The target is a DUF4911 domain-containing protein from unclassified Desulfobacteraceae.

Target sequence, possibly one domain of the protein: METIRKYYRAERKDIGFLRFIFEACDGIAVLTTLDPAQGRVVLCIAPGCESEAEMVLQCTNIRMEEITEGETTWR

Starting binder, a nanobody numbered sequentially along its chain: QVQLQESGGGLVQAGGSLRLSCAVSGSVLRIIKGDWYRQAPGKQRELVASLFIRDRIYYADSVKGRFTITRDNAKNTVYLQMNSLKPEDTAVYYCHAFVRGGSGGRSLGNYWGQGTQVTVSS

Nothing here is measured in a lab: structures and outcomes alike are computed predictions.

## Candidate 1

Q: With the starting nanobody as the parent, meaning the best design so far, what do Ile32 to Trp in CDR1 and Arg56 to Val in CDR2 do?

A: Predicted binding is greatly reduced. In the parent, Ile32 rests against the target's Cys25, while Arg56 forms a salt bridge with the target's Asp14 and lies along its Phe17. The candidate cannot be placed reliably on the target. Tryptophan may be too bulky and valine cannot form the bridge, but their effects are not separable.

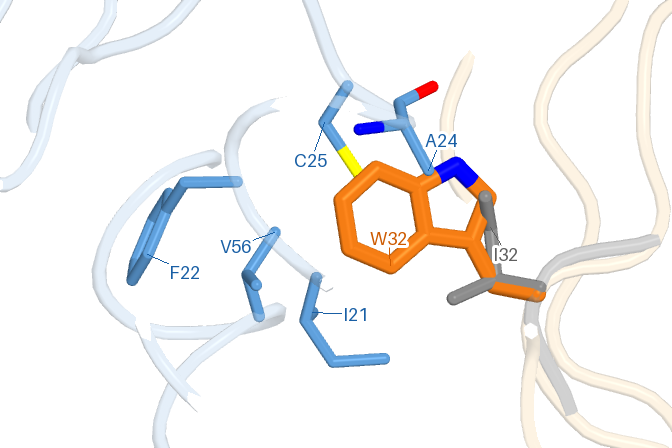
Ile32 to Trp, overlaid on the parent's pose near target Ile21, Ala24 and Cys25, with the old side chain gray, the new one orange and the target's residues blue. The close-ups each come from a single predicted structure, whose polar contacts are dashed; only those that persist from model to model count as bonds in the text.

## Candidate 2

Q: How does the binder fare with Arg56 to Lys in CDR2 and Phe98 to Asn in CDR3?

A: The pair is computed to be highly unfavorable, and no dependable pose emerges. Lysine keeps the charge that pairs with the target's Asp14, though it lacks arginine's flat end group. Phe98 normally covers Met55, Val56 and Cys59 on a target helix, a nonpolar patch that probably suits a small, polar asparagine poorly.

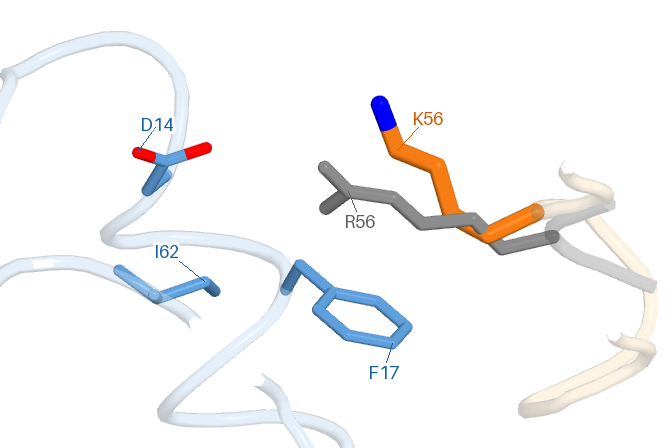
Arg56 to Lys, overlaid on the parent's pose, with target Asp14, Phe17 and Ile62.

## Candidate 3

Q: What follows from Arg30 to Asn and Ile32 to Val, both in CDR1?

A: These substitutions are expected to hurt. The parent's Arg30 hydrogen-bonds to the backbone of the target's Ala24, and Ile32 touches the neighboring Cys25. Both replacements are shorter and may fall short of this helix end, although the candidate's position is too uncertain to tell.

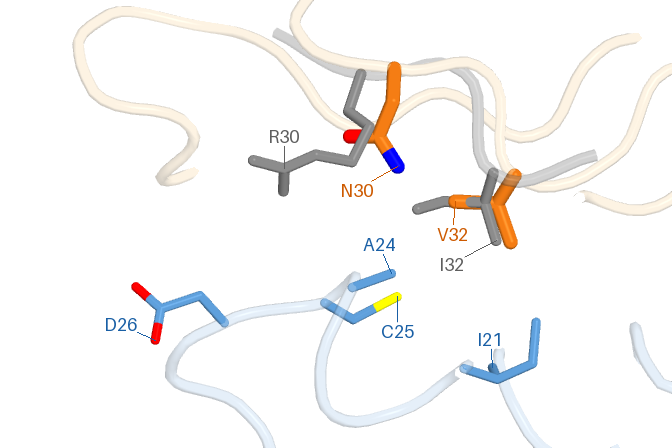
Arg30 to Asn and Ile32 to Val, with target Ile21, Ala24, Cys25 and Asp26.

## Candidate 4

Q: What about Ile32 to Asn in CDR1 with Ile53 to Gln in CDR2?

A: This combination is predicted to be very harmful. Besides the contact of Ile32 with the target's Cys25, the parent has Ile53 grazing the target's Phe20, Ile21 and Ala24. Amide side chains would find few hydrogen-bond partners on that greasy helix face, which may be why no convincing complex is modelled.

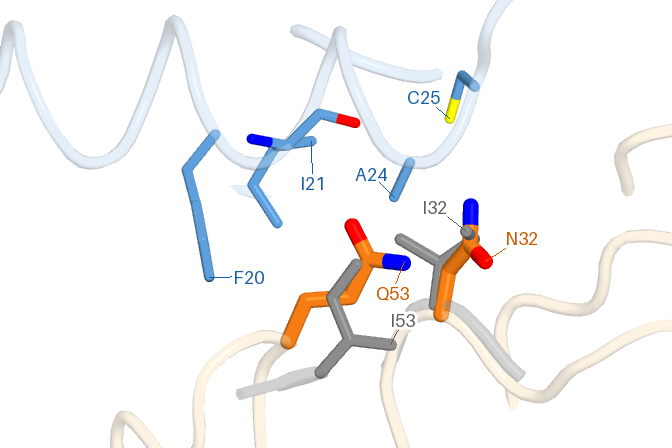
Ile32 to Asn and Ile53 to Gln, overlaid on the parent's pose, with target Phe20, Ile21, Ala24 and Cys25.

## Candidate 5

Q: What is the effect of Phe52 to Trp in CDR2 plus Leu108 to Lys in CDR3?

A: Predicted binding is sharply reduced, and the pose becomes uncertain. Phe52 sits between target helices, against Phe17, Cys59 and Thr60, and Leu108 leans on the target's Ile28 and Glu52. Lysine could in principle pair with Glu52, but it also brings a charge beside nonpolar Ile28, while tryptophan needs extra room.

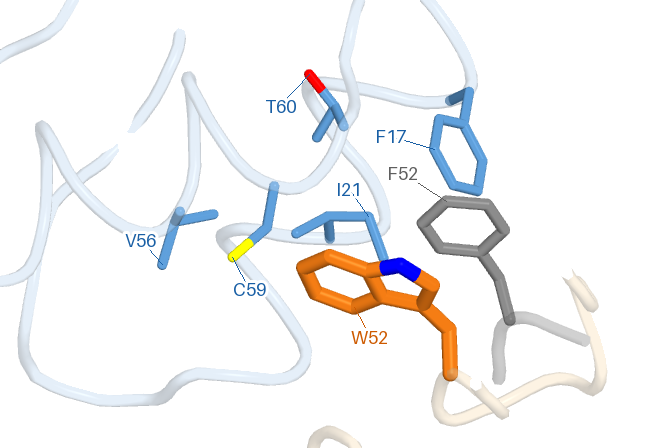
Phe52 to Trp, with target Phe17, Ile21, Cys59 and Thr60.

## Candidate 6

Q: How do Arg100 to Glu and Asn110 to Trp, both in CDR3, turn out?

A: They are computed to be unfavorable, with no trustworthy placement. The parent's Arg100 lies against the target's Cys25 and holds Asp26, in the adjoining loop, by a salt bridge and a backbone hydrogen bond. Glutamate would be expected to repel that aspartate. Asn110 only brushes the target's Met55, and the share due to tryptophan is unknown.

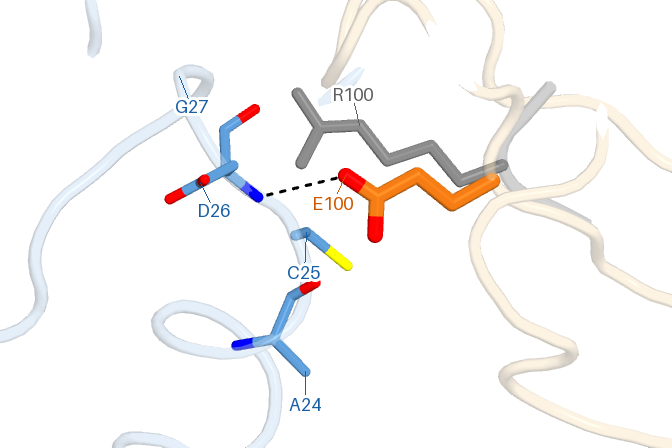
Arg100 to Glu, with target Ala24, Cys25, Asp26 and Gly27.

## Candidate 7

Q: What does Phe52 to Trp do on its own?

A: It is predicted to be harmful, and the pose is again unreliable. The space by the target's Phe17, Cys59 and Thr60 seems to fit a single ring better than a fused pair. The loss is smaller than in candidate 5, which suggests that Leu108 to Lys adds damage there.

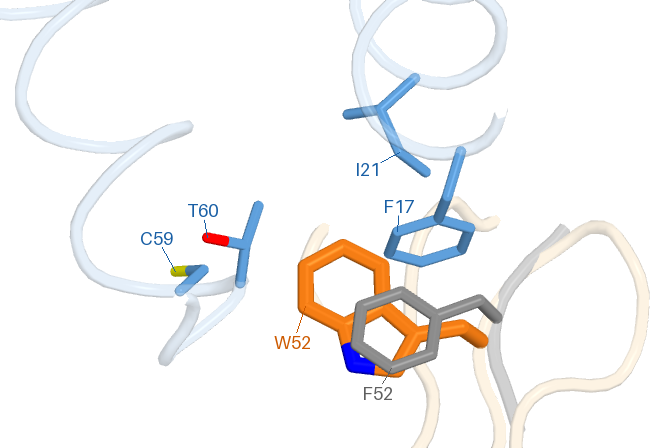
Phe52 to Trp, with target Phe17, Ile21, Cys59 and Thr60.

## Candidate 8

Q: And Leu108 to Trp alone?

A: This substitution is expected to hurt badly. Leucine fits against the target's Ile28 and Glu52, whereas the tryptophan version finds no well-defined binding position. Both side chains are hydrophobic, so size or shape is the likely problem.

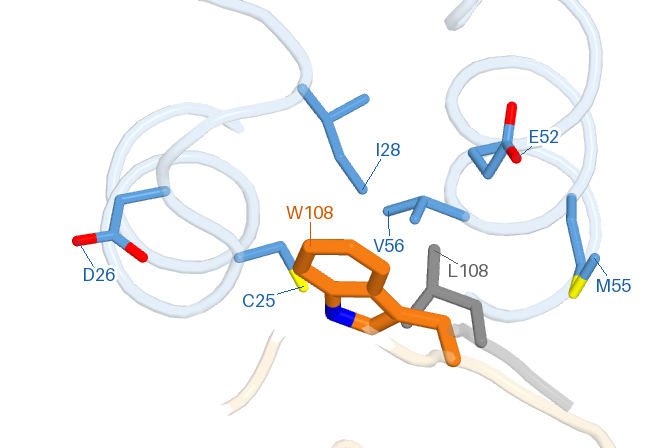
Leu108 to Trp, with target Cys25, Ile28, Glu52 and Met55 among the residues shown.

## Candidate 9

Q: What happens with Arg106 to Pro in CDR3?

A: Predicted binding is improved, and this candidate becomes the parent. Neither residue at 106 keeps steady contact with the target in these models. Elsewhere, the binder's Leu108 now reaches the target's Cys25, and Arg30 gains a salt bridge with the target's Asp26. Proline restricts the backbone, so it may hold CDR3 in a shape that suits this surface.

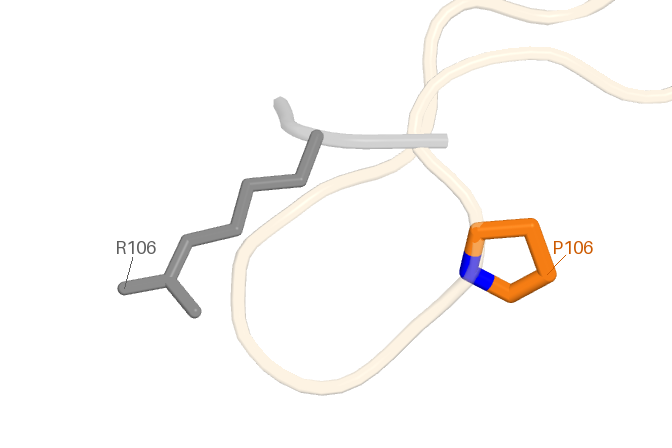
Arg106 to Pro, with the old binder overlaid on the new pose and no target residue near enough to draw.

## Candidate 10

Q: With Pro106 in place, what does Arg100 to Val do?

A: It is computed to be strongly unfavorable, leaving no credible pose. Short, uncharged valine can reproduce neither arginine's salt bridge with the target's Asp26 nor a side-chain hydrogen bond to its backbone. As the only substitution here, it points to Arg100 as an anchor.

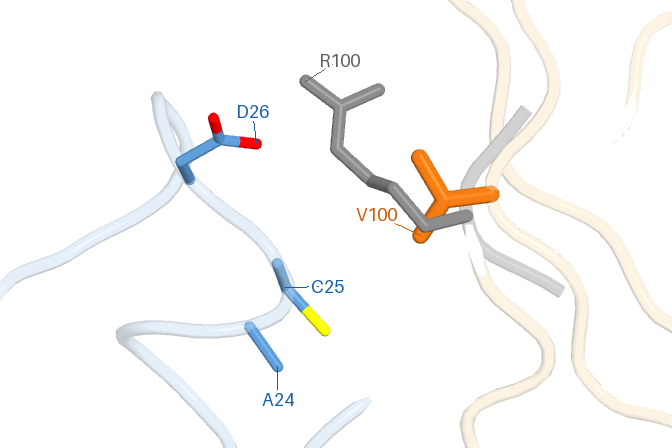
Arg100 to Val, overlaid on the parent's pose, with target Ala24, Cys25 and Asp26.

## Candidate 11

Q: What comes of Arg56 to Asn together with Arg100 to Tyr?

A: Predicted binding is reduced by a wide margin, and the complex is poorly defined. These arginines pair with the target's Asp14 and Asp26, respectively. Asparagine and tyrosine can form hydrogen bonds but carry no positive charge, so losing the salt bridges is a plausible cause.

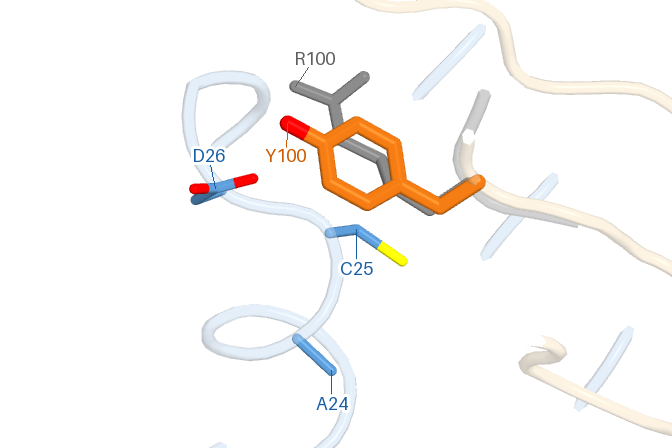
Arg100 to Tyr, overlaid on the parent's pose, with target Ala24, Cys25 and Asp26.

## Candidate 12

Q: How does the design respond to Arg30 to Val and Ile53 to Met?

A: A large harmful effect is predicted. In this parent, Arg30 touches the target's Ala24, hydrogen-bonds to its backbone and pairs with Asp26, while Ile53 meets the target's Phe20. Valine offers no polar side chain, and methionine is more flexible than isoleucine. With the pose in doubt, neither substitution can be singled out.

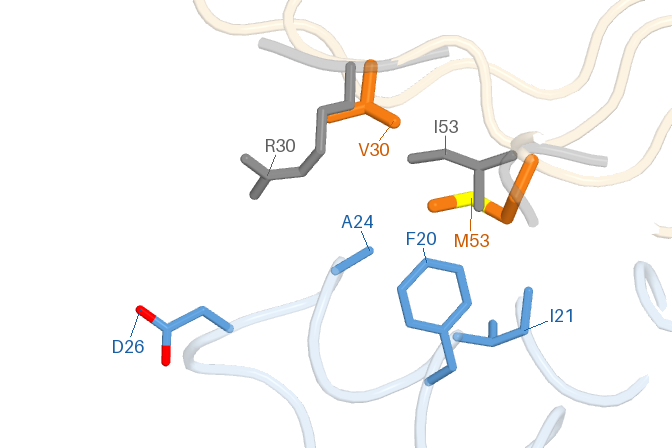
Arg30 to Val and Ile53 to Met, with target Phe20, Ile21, Ala24 and Asp26.

## Candidate 13

Q: What do Phe98 to Val and Ser107 to Ala, both in CDR3, bring?

A: They are expected to hurt considerably. Where phenylalanine spans the target's Met55, Val56 and Cys59, valine reaches only Cys59. Alanine gives up serine's faint touch on the target's Glu52, and the binder's Leu108 loses the target's Cys25. Poorer coverage of the nonpolar helix is the likeliest explanation, though it is not tested alone.

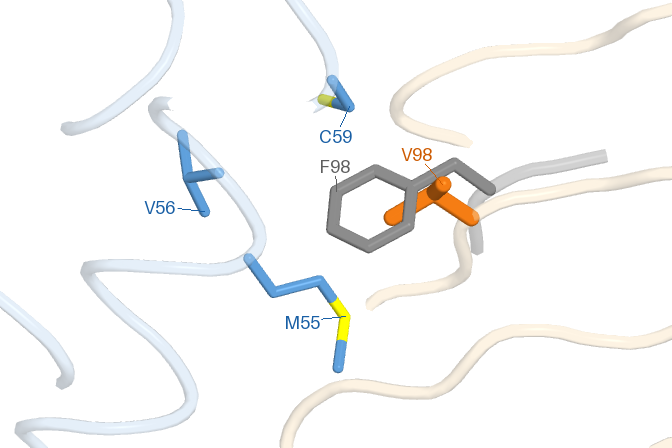
Phe98 to Val, with target Met55, Val56 and Cys59.

## Candidate 14

Q: What is the result of Phe52 to Leu with Arg100 to Phe?

A: The result is computed to be very unfavorable, with no secure placement. Leucine has less surface to offer the target's Phe17, Cys59 and Thr60. Phenylalanine at 100 supplies bulk but no charge for the target's Asp26, which fits the pattern of the other Arg100 replacements.

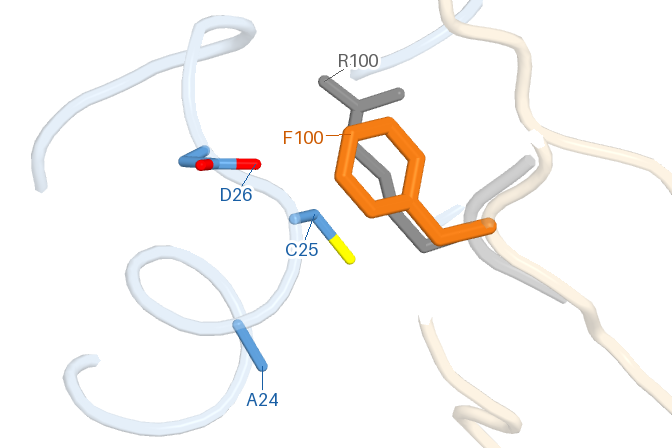
Arg100 to Phe, overlaid on the parent's pose, with target Ala24, Cys25 and Asp26.

## Candidate 15

Q: What if Phe52 to Leu is paired with Arg56 to Leu?

A: Predicted binding is heavily reduced. Leu52 keeps the target's Phe17 but no longer reaches Cys59 or Thr60, and Leu56 holds neither Asp14 nor Phe17. The binder's Ile53 picks up the target's Phe17 and Ile21, but Arg30 loses its bridge to Asp26 and Ile32 slips off Ala24. The added packing apparently cannot make up for these losses.

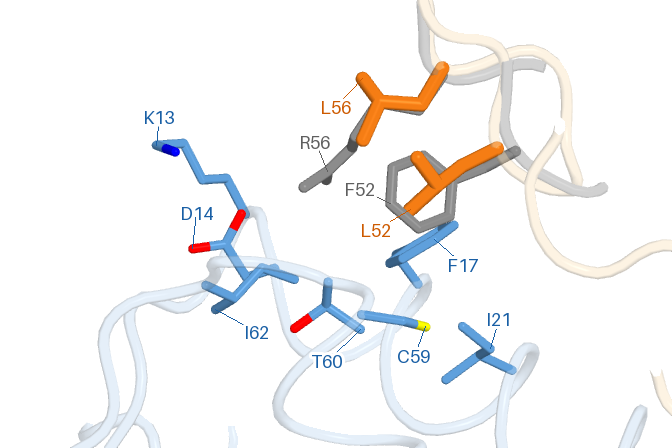
Phe52 to Leu and Arg56 to Leu, with target Asp14, Phe17, Cys59 and Thr60 among the residues shown.

## Candidate 16

Q: What do Arg54 to Asp and Tyr58 to Asn, both in CDR2, do?

A: Together they are predicted to be helpful, and both pass into the new parent. Asp54 still lies against the target's Phe17 and Phe20, though arginine's hydrogen bond to the backbone of Gly16 is gone. Position 58 has no lasting target contact before or after. The contacts do not explain the gain, and neither substitution can take sole credit.

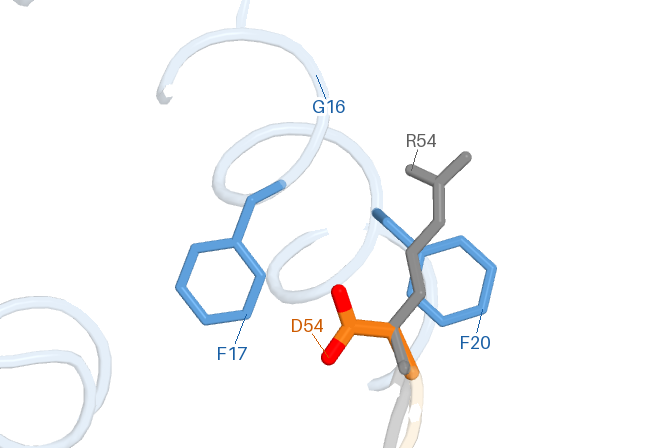
Arg54 to Asp, with target Gly16, Phe17 and Phe20.

## Candidate 17

Q: How about Leu29 to Phe in CDR1 and Asp55 to Gly in CDR2?

A: The pair is expected to help, and both are carried forward. Phe29 settles against the target's Asp26, where leucine made no steady contact, while position 55 stays clear of the target. The binder's Phe52 adds the target's Ile21, Leu108 adds Met55, and Arg100 gains a hydrogen bond to the backbone of Cys25, although Arg30 loses its salt bridge with Asp26. The new ring, glycine's backbone freedom, or both may allow a closer fit.

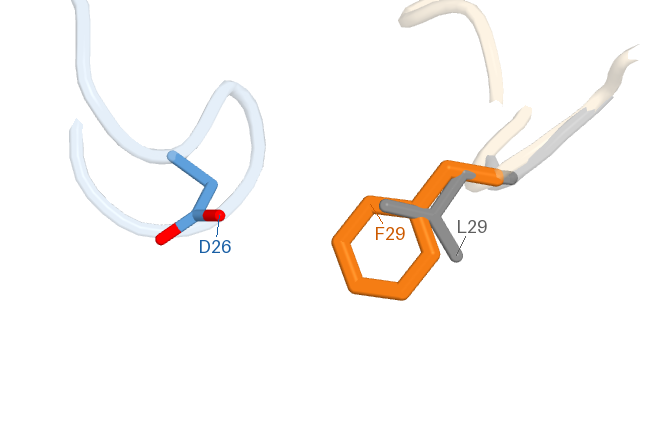
Leu29 to Phe, with target Asp26.

## Candidate 18

Q: What does Asn110 to Leu in CDR3 do?

A: Predicted binding is reduced. Leucine makes firm contact with the target's Met55, which asparagine only skims. However, the binder's Phe29 leaves the target's Asp26, Arg100 loses its salt bridge there, and Pro106 loses a contact it has in this parent with the target's Ile28. The local gain seems to shift the binder away from the target's loop.

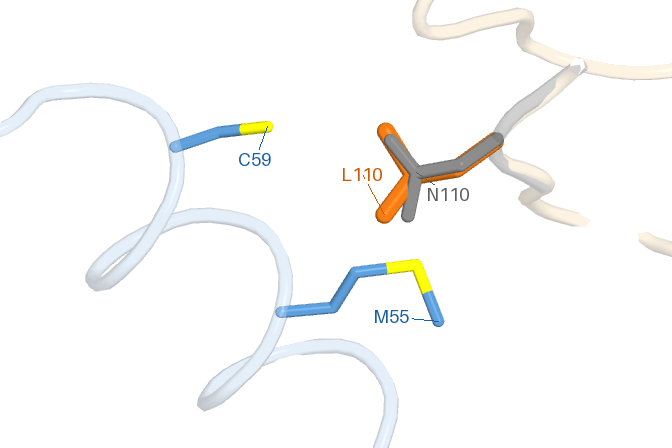
Asn110 to Leu, with target Met55 and Cys59.

## The best design

Q: Which design comes out ahead?

A: Candidate 17, which carries Leu29 to Phe, Arg54 to Asp, Asp55 to Gly, Tyr58 to Asn and Arg106 to Pro. Its predicted binding is greatly improved over the start, and its interface is modelled with confidence.

Its sequence: QVQLQESGGGLVQAGGSLRLSCAVSGSVFRIIKGDWYRQAPGKQRELVASLFIDGRINYADSVKGRFTITRDNAKNTVYLQMNSLKPEDTAVYYCHAFVRGGSGGPSLGNYWGQGTQVTVSS

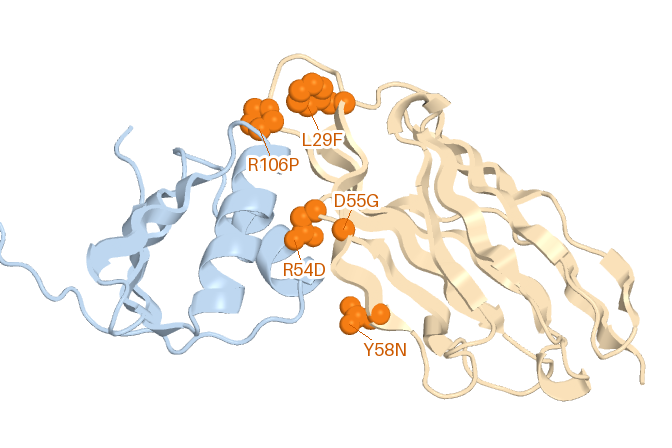
The whole final complex, with the target pale blue, the binder pale orange and the side chains that differ from the start as orange spheres.

## What this target wants

Q: What do the predictions favor in a binder?

A: They favor closely fitted nonpolar side chains on the target's helices. The binder's Phe52 lies against Phe17, Ile21, Cys59 and Thr60, and Phe98 covers Met55, Val56 and Cys59. Ile32, Ile53 and Leu108 fill in around the target's Phe20, Ala24, Cys25 and Ile28.

They also favor arginine at binder positions 100 and 56, paired with the target's Asp26 and Asp14. Arg30 and Lys33 hydrogen-bond to the target's backbone at Ala24 and Cys59, though Lys33 is never varied. At the margins, proline is favored at 106, ending up against the target's Ile28 and Cys49, as are the pairs Asp54 with Asn58 and Phe29 with Gly55.

The predictions disfavor tryptophan at 52 or 108, valine at 100 and leucine at 110. Judging from combined substitutions, they also argue against shrinking the central phenylalanines, making the nonpolar positions polar, or removing the charge at 56. A new contact is not worth having if it appears to loosen the hold on the target's Asp26 loop.